Tuning a nanobody against a HigA family antidote protein

The target is a HigA family addiction module antidote protein from Gilliamella.

Target sequence: MIIGAFMEMFNPSHPGEILLDEVLPNTLNMTITDFAKHLGFSRETISRVLHGKAPISPTLAWRLELAGISTARMWLSLQSQYDLWQIKHKSNQPEIIRLVPCIDEDEDILRIAEDRLRNPGKIIEVNVDDL

Starting nanobody, numbered sequentially along its chain: QVKLQQSGGGLVQPGGSLRLSCAASESLSDLFIMGWYRQAPGNQRELVATILNNSVTNYADSVKGRFTISRDNAKNTVYLQMNNLEPGDTAVYYCNLKLLGGSRKFEDYWGQGTQVTVSS

In silico complex, binder last:
Amino acid sequence: MIIGAFMEMFNPSHPGEILLDEVLPNTLNMTITDFAKHLGFSRETISRVLHGKAPISPTLAWRLELAGISTARMWLSLQSQYDLWQIKHKSNQPEIIRLVPCIDEDEDILRIAEDRLRNPGKIIEVNVDDL
Amino acid sequence: QVKLQQSGGGLVQPGGSLRLSCAASESLSDLFIMGWYRQAPGNQRELVATILNNSVTNYADSVKGRFTISRDNAKNTVYLQMNNLEPGDTAVYYCNLKLLGGSRKFEDYWGQGTQVTVSS
């Protein structure tokens, strides 16, 4: 199920920064210290999340929901979207080969086999990596 | 683009009550803020009340205890119940909706405004 704010986006903001820049100033009237105290975390722990230096943990997401700040599912989904984008756009990633090719490729394999019977000596390799 | 349609408002005596309504044209996401602002002639638009989704509310000090913001999820509608109205509450009241845009920042949407007049 895709909920509007949870669609994959180009370079999405860290969800902690949404709390800092959008939620706290528009709906809550409390300091970071008071916010952290309300949630049962140290100021340092919450400050790292709000500044995008630590993820929203499941514990924090649940406590946000208990405090009435959206749902744990929403916060975890935003965190997952951020984390996935960061991983996809890291440099020096390993090459991962697809384990199971599509079954519809059987027709292509038959065409290649027939071509080799007519043109011996020509080899066509099928790369199962999708680019 | 989401649109906000306001209803309610009008003329009322001091101590009276009114309820304002504001309907959003589309279903809203998991994170949004709806609210009410007001503007009297010669003044800047000021916050009256906000509600985060259906739960966390915030009120201007001048209306605390007299005004109540609430929302009906099924109707995509926010309400402002205004009790014990005073002449100082006279203003044009604007519905506001904040939604995350593509940059993950809130974008503001505004209703057309409705006049509330409290006269002795």
């Amino acid at each position: 199920m895709i909920i509007g704010a949870f669609m994959e986006m180009f370079n999405p903001s860290h969800p902690g920064e949404i709390l800092l820049d959008e939620v706290l100033p528009n709906t809550l009237n409390m300091t970071i210290t008071d916010f952290a105290k309300h949630l049962g975390f140290s100021r340092e722990t919450i400050s790292r999340v709000l500044h995008g230096k630590a993820p929203i943990s499941p514990t924090l997401a649940w406590r946000l929901e208990l405090a009435g700040i959206s749902t744990a599912r929403m916060w975890l989904s935003l965190q997952s979207q951020y984390d996935l984008w960061q991983i996809k756009h890291k440099s020096n990633q390993p090459e991962i080969i697809r384990l199971v090719p599509c079954i519809d490729e059987d027709e292509d394999i038959l065409r290649i086999a027939e071509d080799r019977l007519r043109n011996p000596g020509k080899i066509i390799e099928v790369n199962v990596d999708d680019l | 683009q989401v649109k906000l349609q306001q209803s309610g408002g009008g003329l009322v005596q001091p101590g009276g009550s009114l309820r304002l309504s504001c309907a959003a044209s589309e279903s809203l996401s998991d994170l949004f803020i709806m609210g009410w602002y007001r503007q009297a002639p010669g003044n800047q638009r000021e916050l009256v009340a906000t509600i985060l989704n259906n739960s966390v509310t915030n009120y201007a000090d001048s209306v605390k205890g007299r005004f109540t913001i609430s929302r009906d999820n099924a109707k995509n509608t926010v309400y402002l119940q205004m009790n014990n109205l005073e002449p100082g509450d006279t203003a044009v009241y604007y519905c506001n909706l904040k939604l995350l845009g593509g940059s993950r920042k809130f974008e503001d949407y505004w209703g057309q405004g409705t006049q509330v007049t409290v006269s002795s």

All structures and outcomes are computed rather than measured, with each change's effect inferred from the predicted interface.

1. What does T50L/N53L/V56M/G102M do to the starting nanobody? It is expected to reduce affinity sharply. Of these four binder residues, only Val56 originally packs against the target, at Gly68. The variant has no reliable predicted pose, so no single change can be blamed. The starting design remains the parent, meaning the best design so far.

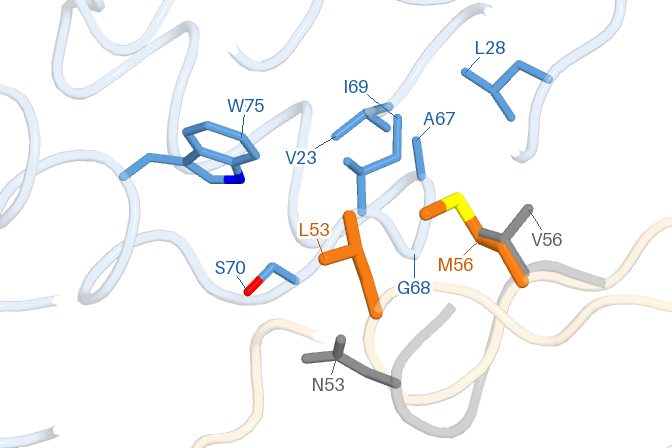
V56M and N53L on the parent's pose near target Gly68, Ile69 and Ser70, with old side chains gray, new ones orange and target residues blue. In every panel, a dashed line is a polar contact in that particular model; a bond that most other predictions lack is treated as absent in the text.

2. How does L31W/S103G fare? A large reduction in affinity is expected. In the parent, Leu31 of CDR1 rests against target Val23 and Met74, while Ser103 of CDR3 grazes target Met9 and Ser13. Tryptophan may be too bulky here, but the variant cannot be placed with confidence.

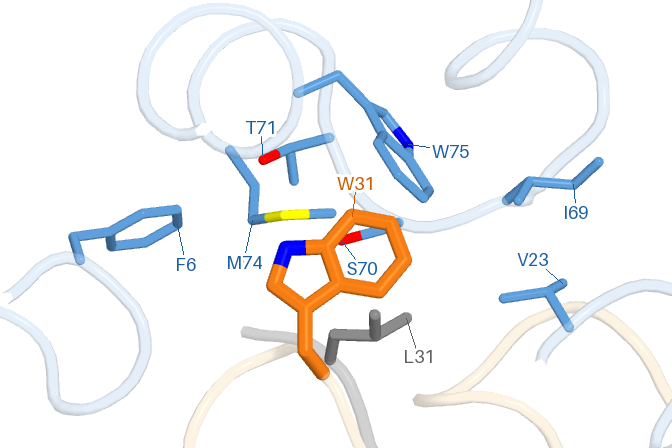
L31W on the parent's pose, with target Val23, Met74 and Trp75.

3. What if the pair is T50A/S103G? This is expected to enhance affinity, and the variant becomes the parent. Ala50 only brushes target Asn26, but Gly103 forms a backbone-to-backbone hydrogen bond with target Ser13. Binder Arg104 adds hydrogen bonds to target Asn11 and Ser13, and binder Leu100 reaches target Leu78. Glycine's flexibility may help CDR3 settle, which also casts suspicion on Trp31 in the previous variant.

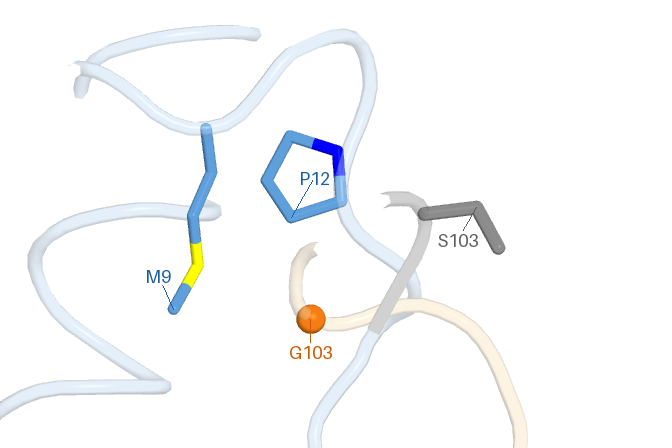
S103G near target Met9 and Pro12, with the old binder laid onto the new pose.

4. Does L31F/G102F improve on the new parent? No, it is expected to reduce affinity greatly. Phe31 keeps target Met74 and Trp75 while exchanging Val23 for Ile18, and Phe102 packs against target Phe10. Binder Arg104 loses its bond to the target's Asn11 backbone, but the contacts hardly explain so large a drop.

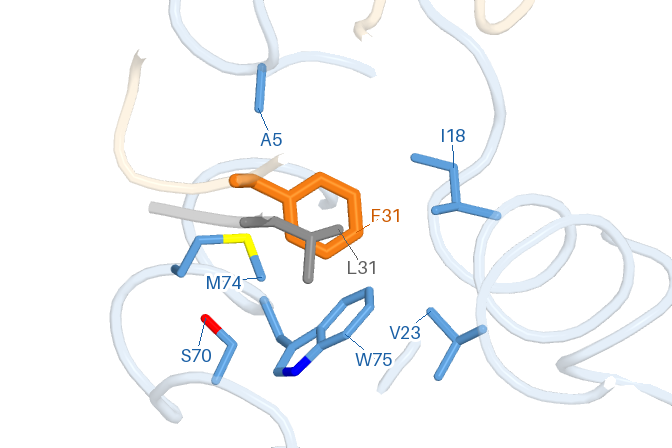
L31F among target Ile18, Val23, Met74 and Trp75.

5. What comes of N54T/V56I in CDR2? Expected affinity is essentially unchanged, so the parent stays. Neither residue at binder position 54 holds a steady contact. Val56 packs against target Leu28, and the larger Ile56 also reaches Thr27, Gly68 and Ile69, without evident benefit.

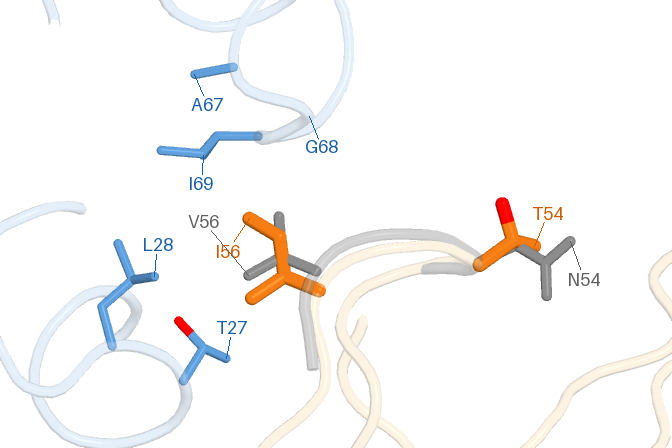
V56I and N54T with target Thr27, Leu28, Gly68 and Ile69.

6. Is I33L/F106T worth keeping? The pair is expected to reduce affinity and is dropped. Binder residue 33 moves from target Thr27 to Asn26, and Thr106 adds a hydrogen bond to target Glu22. The pose shifts, creating some contacts but separating binder Leu52, Lys98 and Leu100 from target Thr27, Asn26 and Leu78, respectively. Those losses may outweigh the gains.

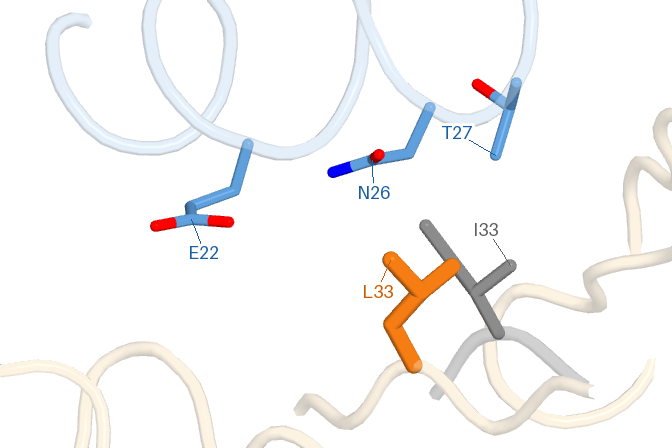
I33L beside target Glu22, Asn26 and Thr27.

7. What about D30N/N58L? Expected affinity falls steeply, and no dependable pose emerges. In the parent, Asp30 bonds through its backbone to target Ser70, and Asn58 lies against target Thr27. One change removes a charge and the other a polar amide, but their effects cannot be separated.

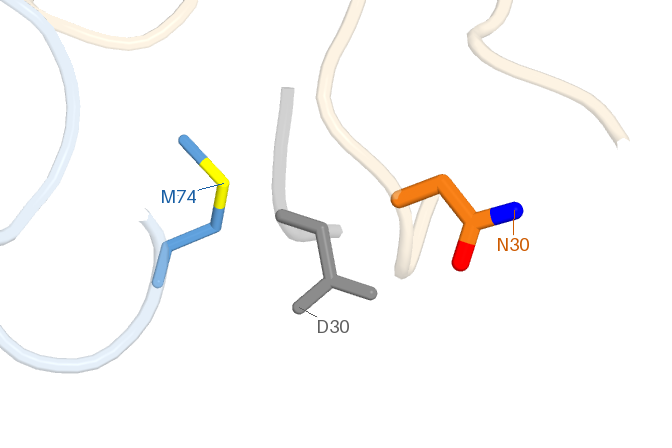
D30N on the parent's pose, near target Met74.

8. Where does L31F/A50T/R104N/F106L lead? It is expected to enhance affinity, and all four changes carry forward. Phe31 lies against target Ile18, Ser70, Met74 and Trp75, a mostly hydrophobic patch that plausibly suits a flat ring. The restored Thr50 hydrogen-bonds to the backbone of target Asn26, as does binder Asn58.

In CDR3, the shorter Asn104 gives up arginine's contacts with target Asn11 and Pro12, but bonds to the Ser13 backbone and packs against Leu78. Leu106 touches target Ile18 as well as Glu22, and binder Lys98 gains a salt bridge to Glu22. The credit belongs to the group, although Phe31 is evidently tolerated with these partners.

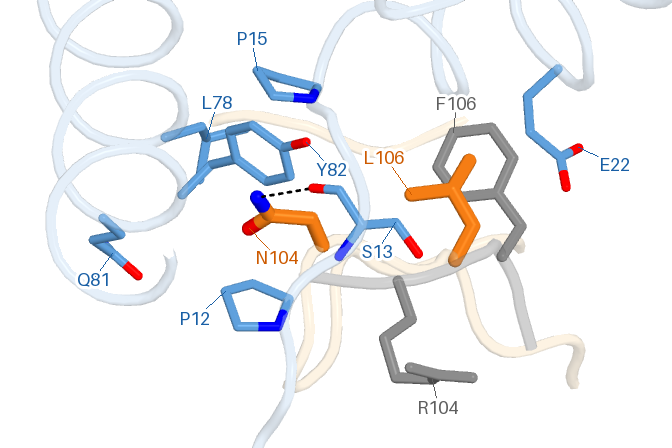
R104N and F106L with target Ser13, Glu22 and Leu78.

9. How does this parent respond to V56G/L106F? Affinity is expected to be reduced. Gly56 has no side chain to rest on target Gly68, and binder Ser55 loses its hydrogen bond to that residue's backbone. Phe106 keeps leucine's partners, target Ile18 and Glu22, but binder Ile33 leaves Glu22 and Thr27. A loosened CDR2 is one possible cause.

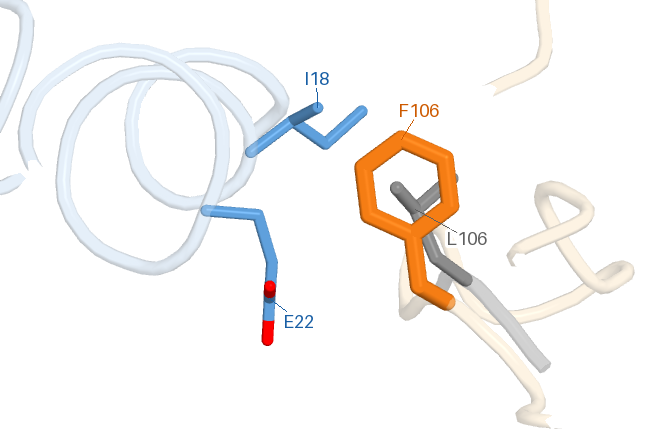
L106F against target Ile18 and Glu22.

10. What happens with F31Y/K98R/G103Q/N104M? The expected result is a major reduction in affinity, with no trustworthy pose. The changes touch the parent's ring contact with target Met74, its salt bridge to Glu22 and both hydrogen bonds to Ser13. Methionine lacks the amide of Asn104, but any of the four could be responsible.

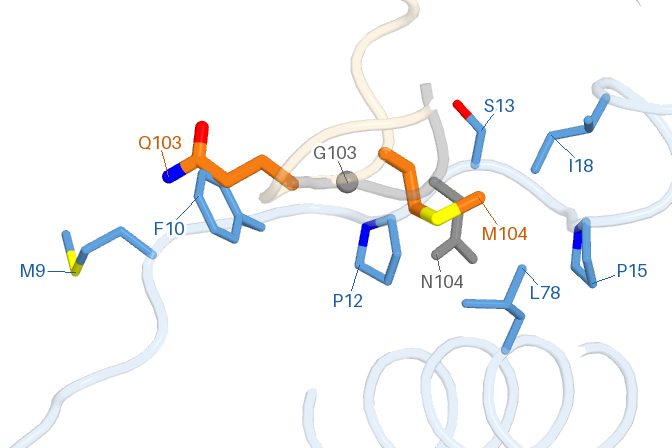
N104M and G103Q on the parent's pose, near target Pro12, Ser13 and Leu78.

11. Do the conservative changes I33V/L52I matter? They are expected to reduce affinity substantially. The shorter Val33 loses target Glu22 and only skims Thr27. Ile52 keeps Thr27 but loses leucine's contacts with target Val23 and Ile69, and binder Thr50 no longer bonds to target Asn26. Side-chain length and branching seem to matter on this surface.

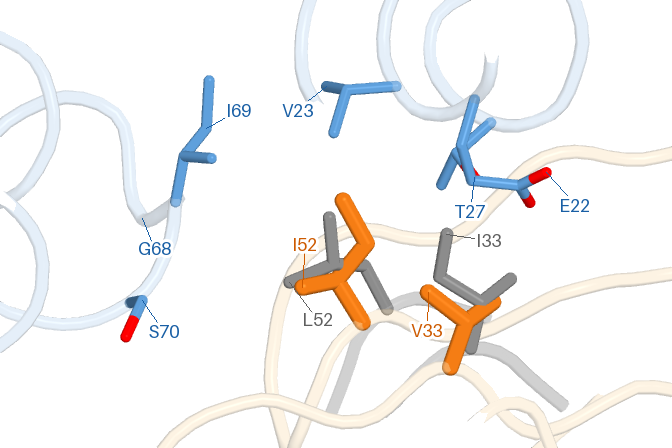
L52I and I33V with target Glu22, Val23, Thr27 and Ile69.

12. What does G103N/L106M bring? Affinity is expected to stay about level, and the parent is retained. Asn103 preserves the backbone bond with target Ser13, adds one to the Phe10 backbone and packs against Phe10 and Pro12. Met106 covers target Ile18 and Glu22 just as leucine does. Glycine thus appears not to be essential at 103.

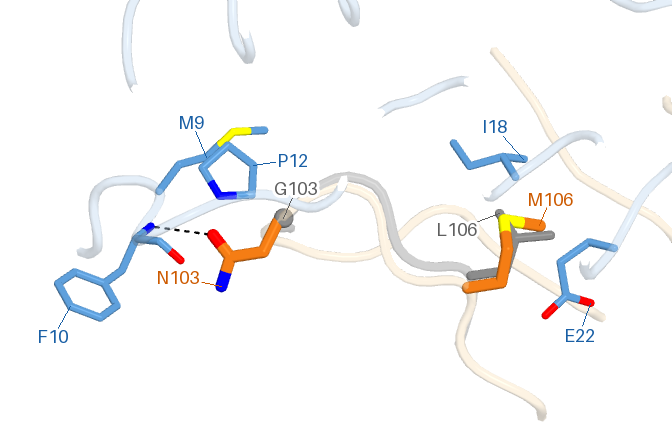
G103N and L106M with target Phe10, Pro12, Ile18 and Glu22.

13. And F31Y/T57Y/N58S/G103I? This variant is expected to reduce affinity severely and has no credible pose. Tyr31 could bring a hydroxyl into the target's hydrophobic patch, Ser58 may be too short to bond to target Asn26, and branched Ile103 might strain the loop beside target Ser13. Tyr57 replaces a residue that only grazes target Thr27. None of these effects is isolated.

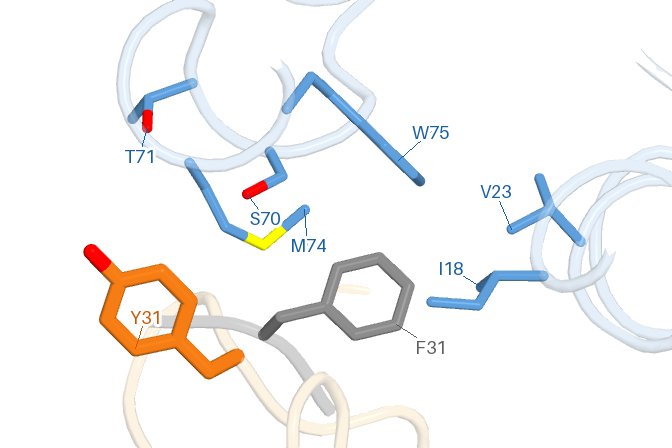
F31Y on the parent's pose, with target Ile18, Met74 and Trp75.

14. What if F31L/L106F restores two starting residues? That is expected to reduce affinity. Leu31 keeps target Met74 and Trp75 but lets go of Ile18 and Ser70, and Phe106 also loses Ile18. The salt bridge from binder Lys98 to target Glu22 disappears, as does the bond from binder Asn58 to target Asn26. This suggests that Phe31, Leu106 or both contribute to the gain in variant 8.

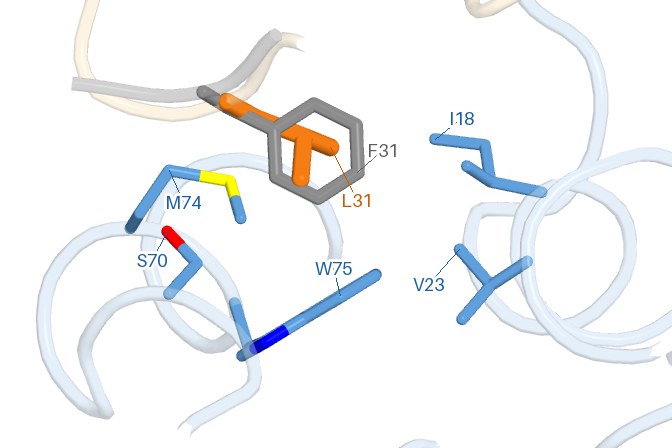
F31L with target Ile18, Ser70, Met74 and Trp75.

15. How does D30G/V56I compare? Enhanced affinity is expected, making this the new parent. Asp30 only brushes target Ser70, and Gly30 makes no lasting contact. Ile56 adds target Leu28 to valine's contact with Gly68. That extra hydrophobic packing may help, but V56I brings no gain in variant 5, so the glycine or the changed surroundings may matter too.

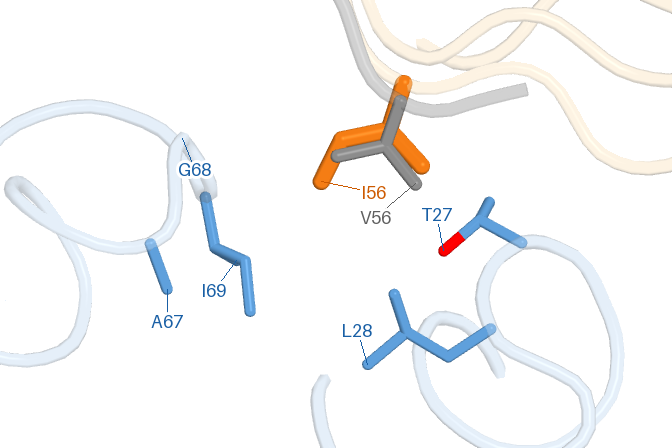
V56I beside target Leu28 and Gly68.

16. Does N54T/G102F add anything? Little difference in affinity is expected, so neither change is kept. Both positions gain contacts: Thr54 bonds to the backbone of target Gly68, and Phe102 packs against target Met7. Meanwhile, binder Ser55 loses its own bond to Gly68, and binder Phe31 and Leu52 lose target Ile18 and Ile69, respectively. Gains and losses may cancel.

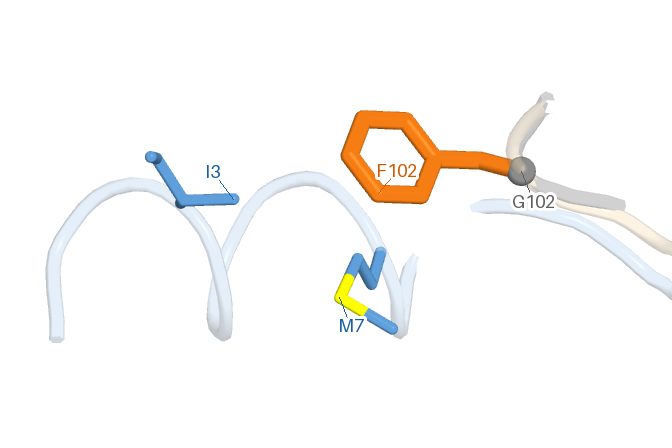
G102F near target Ile3 and Met7.

The best design is variant 15, which carries D30G/L31F/V56I/S103G/R104N/F106L and is expected to enhance affinity greatly over the start. Its sequence is: QVKLQQSGGGLVQPGGSLRLSCAASESLSGFFIMGWYRQAPGNQRELVATILNNSITNYADSVKGRFTISRDNAKNTVYLQMNNLEPGDTAVYYCNLKLLGGGNKLEDYWGQGTQVTVSS

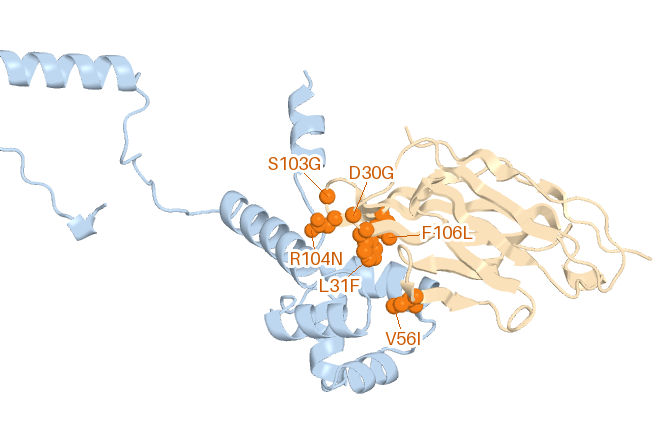
The final complex, with the target pale blue, the binder pale orange and side chains that differ from the start as orange spheres.

What does this target want from a binder? The predictions favor hydrophobic side chains of well-matched shape: Phe31 against target Ile18 and Met74, Ile33 against Glu22 and Thr27, Leu52 against Ile69, Ile56 against Leu28 and Gly68, Leu100 against Leu78, and leucine or perhaps methionine at 106 against Glu22.

They also favor small polar groups that meet the target's backbone: Thr50 and Asn58 at target Asn26, Ser55 at Gly68, and Asn104 at Ser13. Glycine or asparagine at binder position 103 keeps a further backbone bond to Ser13, and Lys98 supplies a positive partner for target Glu22.

The predictions argue against tryptophan or tyrosine at binder position 31, reshaping 33 or 52, glycine at 56, replacing Asn58 and returning to Phe106, although each is tested only alongside other changes. Variants with extra contacts at 54 or 102 show no predicted benefit.